The target is a DUF1697 domain-containing protein from Kordiimonadales, and the sequence used here may be just one domain of it. Its binding site spans strands, helices and several loops, and combines hydrophobic side chains, exposed backbone groups and a number of arginines.

Target sequence: MTVWIALFRGINVGGNNIVPMKELRTLLEGIGFSGVQTYIQSGNAVFSSSETSAEKIRTLILKSVEEKFGFTTKIMMLQRDELEAAVSANPFPEGEADPKMLHLFFLGARPENTDLAVFDQWKKDSESIALIGDVFYLHAREGIGRSKTAERAERLLAVSATARNWRSSCKILELAQSV

Starting sequence of the 68-residue minibinder: MLEDMTEDEFDAFVLALMRAAGELMRETGSDADYEAIMDAVIGEDPELHARFDRAMEREARRRGRRRR

Modelled complex:
Amino acid sequence: MTVWIALFRGINVGGNNIVPMKELRTLLEGIGFSGVQTYIQSGNAVFSSSETSAEKIRTLILKSVEEKFGFTTKIMMLQRDELEAAVSANPFPEGEADPKMLHLFFLGARPENTDLAVFDQWKKDSESIALIGDVFYLHAREGIGRSKTAERAERLLAVSATARNWRSSCKILELAQSV
Amino acid sequence: MLEDMTEDEFDAFVLALMRAAGELMRETGSDADYEAIMDAVIGEDPELHARFDRAMEREARRRGRRRR
């Protein structure tokens, strides 16, 4: 059995992509996943399965969501160990004291361009960034609100991304460890 | 504040929040601001999680009726 984490992007926004978390949990159980738990309405699901292919799991979930709710969304798949490694590798431990100011961007693929100097024209002096594995870290000491760095991350890294702050990342890991 | 809202007021608040979050995602091209809003409003409060879910269930049912 593998413990999986599905990070949704684009559900429960804009009034068109409504997914009640109880219905999402029921959907995931109906696919055959065990130990299903969710955290907040942005869609952070943890569960176990004997399936080892992230792509197969993502495809099953996307198909089921489209059938039940009538829209297409994006999902970033992680194994528990991958999220644990991302949390452990945090290059900005000073940001843990104010966890809403520290964000992890979970990337859908390995970025081909890892030169972070491309962020120089957008990044504030108050912001610190790092790319470790498939995770882009942003510590925004003045807050994430309308950060040009956050807005440009997908385009400059040329990969899809979904963001979670440090508090959410740690809570999701806690749930995955309880599965 | 949220605790003092009627069911209809809370449902309207949830929809307004979802619309505002959607506008931010569209304008910025990133879900970072949306995630910050959701964490700030709901956080780790299980009762608020459940109340949001019930509001979303009600809205999903309303949309089912409108589509028929």

All structures and binding outcomes described here are computed predictions, and none has been measured experimentally. The binder meets the target with three helices and the loops between them. Each round makes one or two substitutions in the parent sequence, meaning the best design so far.

Round 1 combines M18W and D33Y. Binder Met18, in the first helix, lies against target Asn12 and Ile18 and shares a backbone hydrogen bond with target Gly14. Binder Asp33, in the second helix, touches target Gly145 and hydrogen-bonds to the backbone of target Arg146. Predicted binding strength is far lower than for the parent sequence, which is retained. Trp18 keeps the methionine's contacts, but Tyr33 bonds to the backbone of target Ile144 instead, and binder Glu27 loses its salt bridge to target Arg146. Disturbance along this target loop may be responsible, although the two substitutions cannot be judged separately.

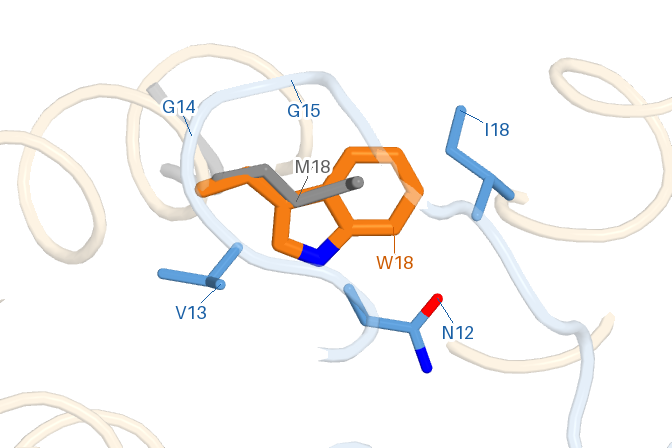
M18W beside target Asn12, Gly14 and Ile18, with the old side chain in gray, the new one in orange and target residues in blue. Throughout, dashed lines are the polar contacts of just the one model drawn; the discussion ignores those that don't recur across predictions.

Round 2 pairs E35H with E57M. Binder Glu35, in the second helix, hydrogen-bonds to target Ser42 and forms a salt bridge with target Arg164, while binder Glu57, in the third, rests on target Pro20. Together, the substitutions improve predicted affinity, and both enter the parent sequence. His35 lies against target Ser42 and Arg164 and hydrogen-bonds to both, and Met57 stays on the proline. Binder Asp31 switches its salt bridge from target Arg164 to Arg9. A better polar network, a more hydrophobic partner for the proline, or both could account for the gain.

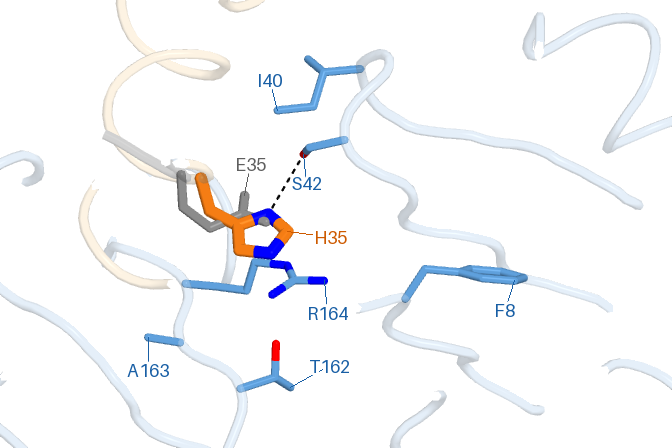
E35H with target Ser42, Thr162 and Arg164.

Round 3 makes A36T in the second helix, where the alanine only grazes target His103, Ile144 and Asn165. With A36T, the binder is predicted to bind about as tightly as before, and the parent sequence keeps alanine. The threonine hydrogen-bonds to target His103 and Asn165. These bonds may do no more than repay the cost of removing water from the polar groups.

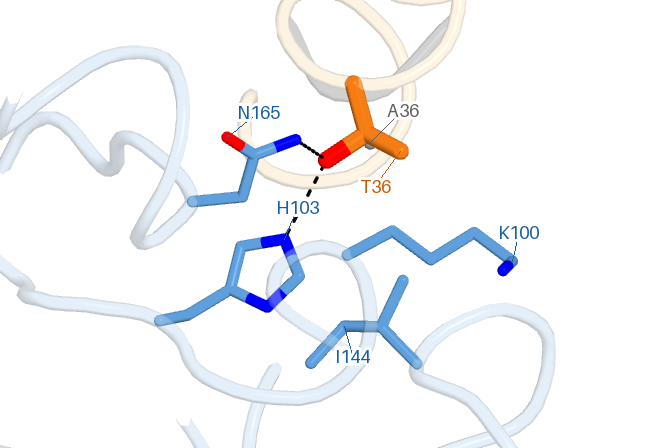
A36T with target His103, Ile144 and Asn165.

Round 4 introduces R65G in the third helix, at an arginine with no lasting contact with the target. The computed verdict is that binding holds steady, and the substitution is not kept. Glycine makes no lasting contact either, suggesting that this side chain contributes little to the interface.

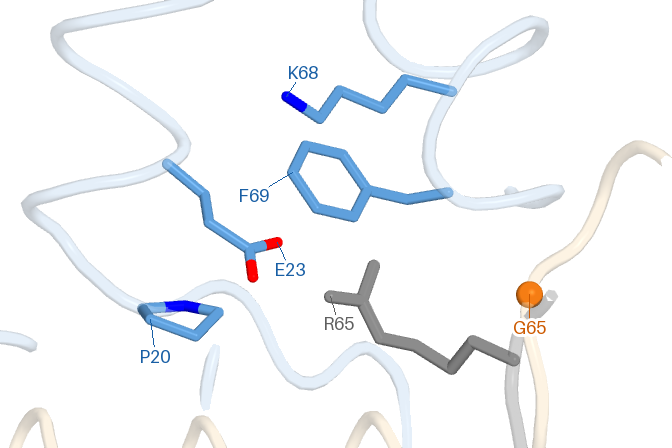
R65G with target Pro20, Glu23, Lys68 and Phe69.

Round 5 makes M56G in the same helix, where the methionine nestles among target Asn12, Ile18, Pro20 and Gln41. Modelled binding strength falls far below that of the parent sequence, so methionine stays. Gly56 only brushes target Ile18 and Pro20, and binder Ile42 loses contact with target Ile40 and Gln41. Removing the side chain probably leaves a cavity, and glycine's flexibility may also weaken the helix.

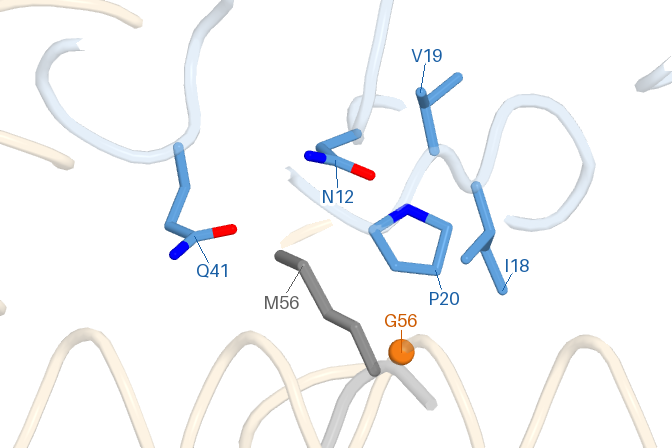
M56G with target Asn12, Ile18, Pro20 and Gln41.

Round 6 places S30V in the loop between the first two helices, where the serine lightly touches target Arg9, Phe105, Ala150 and Glu151. Introduced into the binder, S30V severely compromises predicted affinity and is discarded. Valine settles against target Glu151, but binder Asp31 trades its salt bridge with target Arg9 for one with Arg164, and binder Ala32 loses contact with target Phe105. A branched side chain seems to push the neighbouring residues out of place.

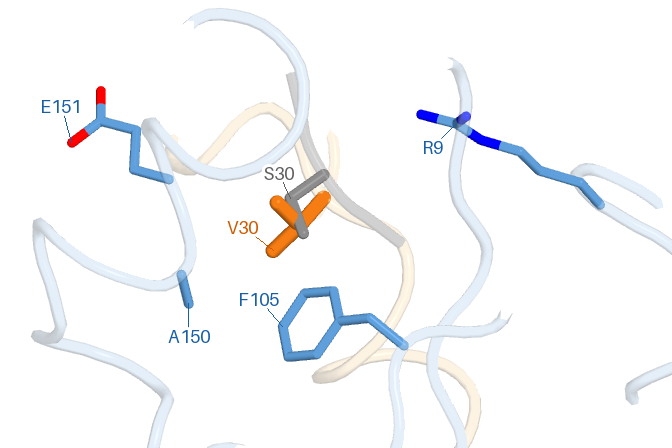
S30V with target Arg9, Phe105, Ala150 and Glu151.

Round 7 returns to the alanine near target His103, Ile144 and Asn165 with A36K. This binder is expected to bind far less tightly, and the parent sequence stands. Lysine merely skims target Gly145, and the links from binder Asp31 and Ala32 to target Arg9 and Phe105 are again lost. Since threonine is tolerated here, the likely problem is lysine's length or its positive charge at an arginine-rich site.

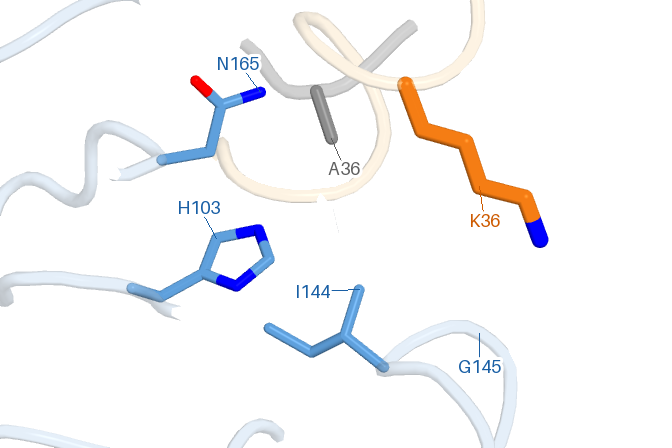
A36K with target His103, Ile144, Gly145 and Asn165.

Round 8 combines D31Q and A60M. Binder Asp31, at the start of the second helix, forms a salt bridge with target Arg9 and hydrogen-bonds to target Thr162 and the Ala163 backbone. Binder Ala60, in the third helix, just reaches target Ile18. The predicted verdict is weaker binding, and neither substitution is kept. Met60 gains contact with target Ile18, Pro20 and Phe69, but Gln31 merely lies against target Arg9, without the aspartate's polar bonds. Their loss plausibly outweighs the added hydrophobic contact, though neither change is tested alone.

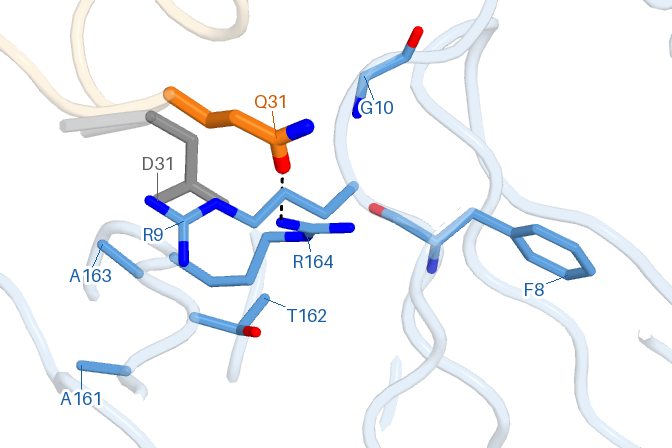
D31Q with target Arg9, Thr162, Ala163 and Arg164.

Round 9 tries R65N, again replacing the third-helix arginine that has no stable partner on the target. Predicted binding strength is about level with the parent sequence, which is unchanged. Asparagine also finds no partner, so this result and the glycine result both point to a position outside the working interface.

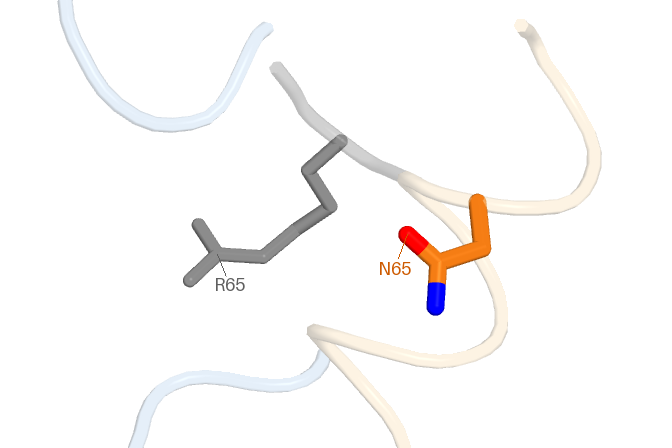
R65N with the old binder laid onto the new pose, and no target residue near enough to be drawn.

Round 10 makes G22L in the first helix, where the glycine makes glancing contact with target Val13 and Gly14. In the binder, G22L gives a greatly reduced computed affinity and is dropped. The variant cannot be placed on the target with confidence, so no new contacts can explain the result. One possibility is that leucine has no room where the helix passes this target loop.

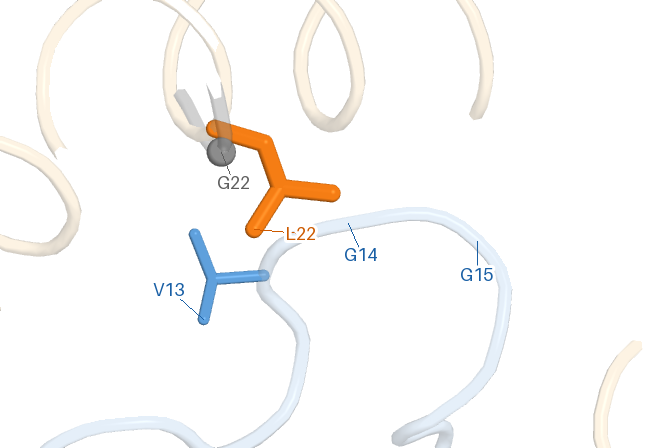
G22L with the variant laid onto the earlier design's pose, beside target Val13, Gly14 and Gly15.

Round 11 introduces I42L at the end of the second helix, where the isoleucine lies against target Ile40 and Gln41. With I42L, the binder is predicted to bind more tightly, and this variant becomes the parent sequence. Leucine retains only the contact with target Ile40. Elsewhere, binder Thr28 meets target Arg146, binder Glu44 loses a salt bridge to target Lys171, and binder Asp33 comes close to the similarly charged target Glu151. These mixed changes do not readily explain the gain, though leucine's greater preference for helices may contribute.

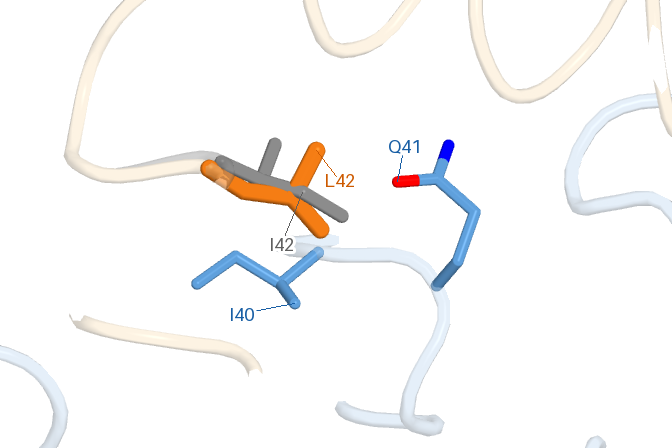
I42L with target Ile40 and Gln41.

Round 12 pairs A40V with D53E. Binder Ala40, in the second helix, grazes target Arg167. Binder Asp53, in the third, rests against target Pro20 and Met21 and hydrogen-bonds to target Gln41 and the backbone of target Met21 and Lys22. By the computed verdict, binding worsens, and both substitutions are rejected. Val40 remains marginal to the interface. Glu53 gains a salt bridge to target Arg25 but keeps only the hydrogen bond to target Lys22. The shorter aspartate probably caps the start of this target helix better, although valine may share the blame.

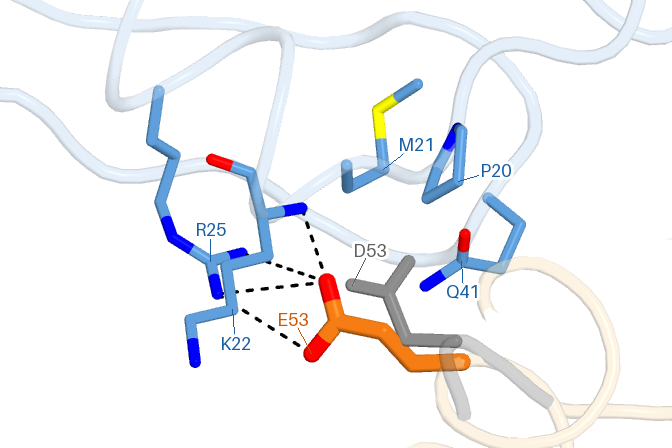
D53E with target Met21, Lys22, Arg25 and Gln41.

Round 13 makes M57I, replacing the third-helix methionine that rests on target Pro20. Expected binding strength roughly matches that of the parent sequence, so methionine is retained. Isoleucine touches the same proline, suggesting that this contact does not demand a particular hydrophobic shape.

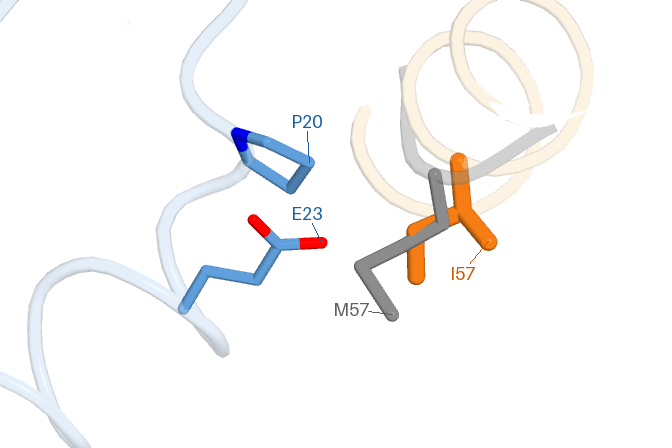
M57I with target Pro20 and Glu23.

Round 14 places M38L in the second helix, where the methionine sits against target Gln41 and Ser42. Introduced into the binder, M38L leaves predicted affinity essentially conserved and is not carried forward. Leucine meets the same residues and, being similar in size, appears to fill the space equally well.

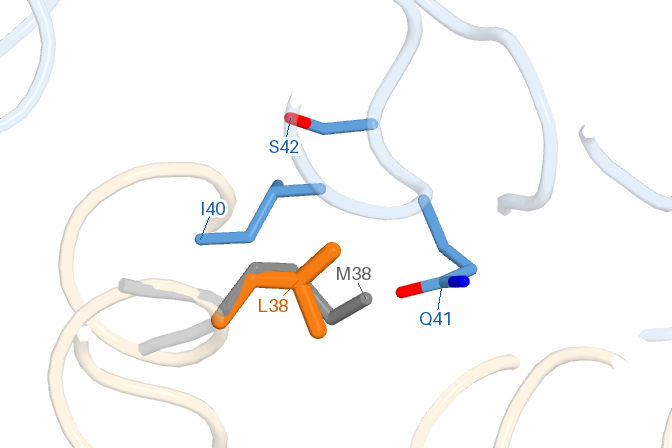
M38L with target Ile40, Gln41 and Ser42.

Round 15 revisits the third-helix methionine among target Asn12, Ile18, Pro20 and Gln41 with M56L. The modelled binder now holds the target more tightly, and M56L joins the parent sequence. Leucine keeps the same neighbours, and binder His49 regains a contact with target Ile40 that was lost in round 11. The contacts alone say little about why. Taken with the glycine result, the gain suggests a hollow that needs filling and suits the branched, less flexible leucine.

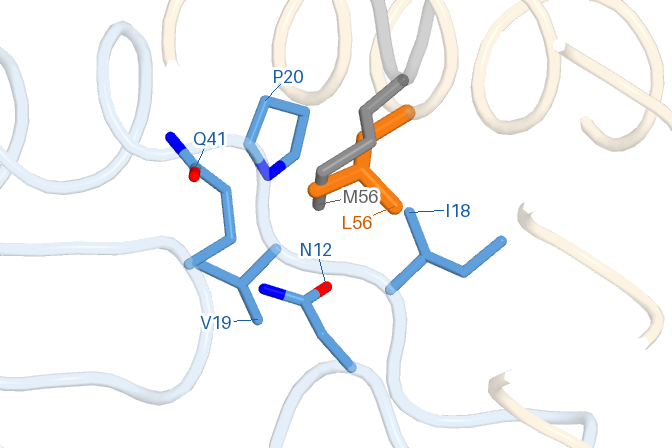
M56L with target Asn12, Ile18, Pro20 and Gln41.

Round 16 makes D33E in the second helix, where the aspartate hydrogen-bonds to the backbone of target Arg146 and sits near target Glu151. The predicted verdict is little change in binding, and aspartate stays. Glutamate preserves the hydrogen bond and lies along target Ile144, Gly145 and Arg146, but remains near the negative charge of target Glu151. Its added contact may be offset by the cost of ordering a longer side chain.

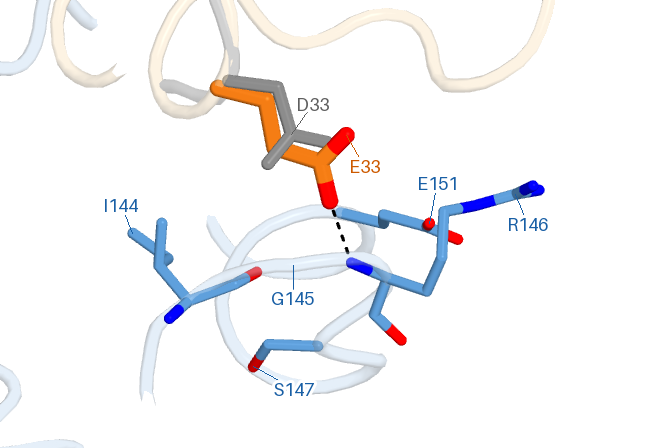
D33E with target Ile144, Gly145, Arg146 and Glu151.

Round 17 introduces Y34F in the second helix. The tyrosine lies against target Val13 and Ser42 and hydrogen-bonds to the backbone of target Ile11 and Asn12. Computed binding strength is about level with the parent sequence, which keeps tyrosine. Phenylalanine gives up the hydrogen bonds but contacts target Asn12, Val13 and Ser42, implying that the hydroxyl adds little net benefit.

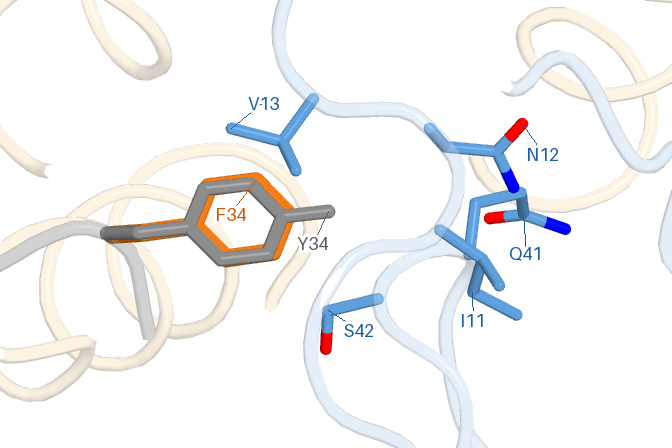
Y34F with target Ile11, Asn12, Val13 and Ser42.

The best design overall is the one from round 15, carrying E35H, I42L, M56L and E57M. It is predicted to bind far better than the starting design, and its interface is modelled with confidence.

Final sequence: MLEDMTEDEFDAFVLALMRAAGELMRETGSDADYHAIMDAVLGEDPELHARFDRALMREARRRGRRRR

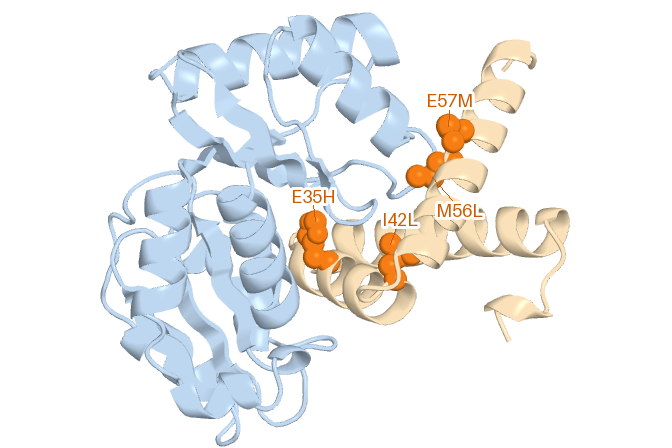
The whole final complex, with the target in pale blue, the binder in pale orange and side chains that differ from the start as orange spheres.

Against this target, the predictions favor a binder with precisely placed polar groups. Binder Asp31 engages target Arg9, Thr162 and Ala163, and binder Asp53 meets the backbone of target Met21 and Lys22. Both seem best left as aspartate, although the evidence comes from paired substitutions. Either acidic residue serves at binder position 33, facing the backbone of target Arg146. Binder His35, against target Ser42 and Arg164, is favored jointly with methionine or isoleucine at binder position 57, on target Pro20.

For hydrophobic contact, the predictions favor leucine at binder position 56, beside target Ile18 and Pro20, and at binder position 42, against target Ile40. In the binder, position 34 accepts tyrosine or phenylalanine, position 38 accepts methionine or leucine, and position 65 tolerates both replacements tried.

Elsewhere the predictions favor keeping binder side chains small, with glycine at 22, serine at 30 and alanine or threonine at 36. They argue against added bulk at 22 or 30, lysine at 36, large aromatics introduced together at 18 and 33, and removal of the side chain at 56.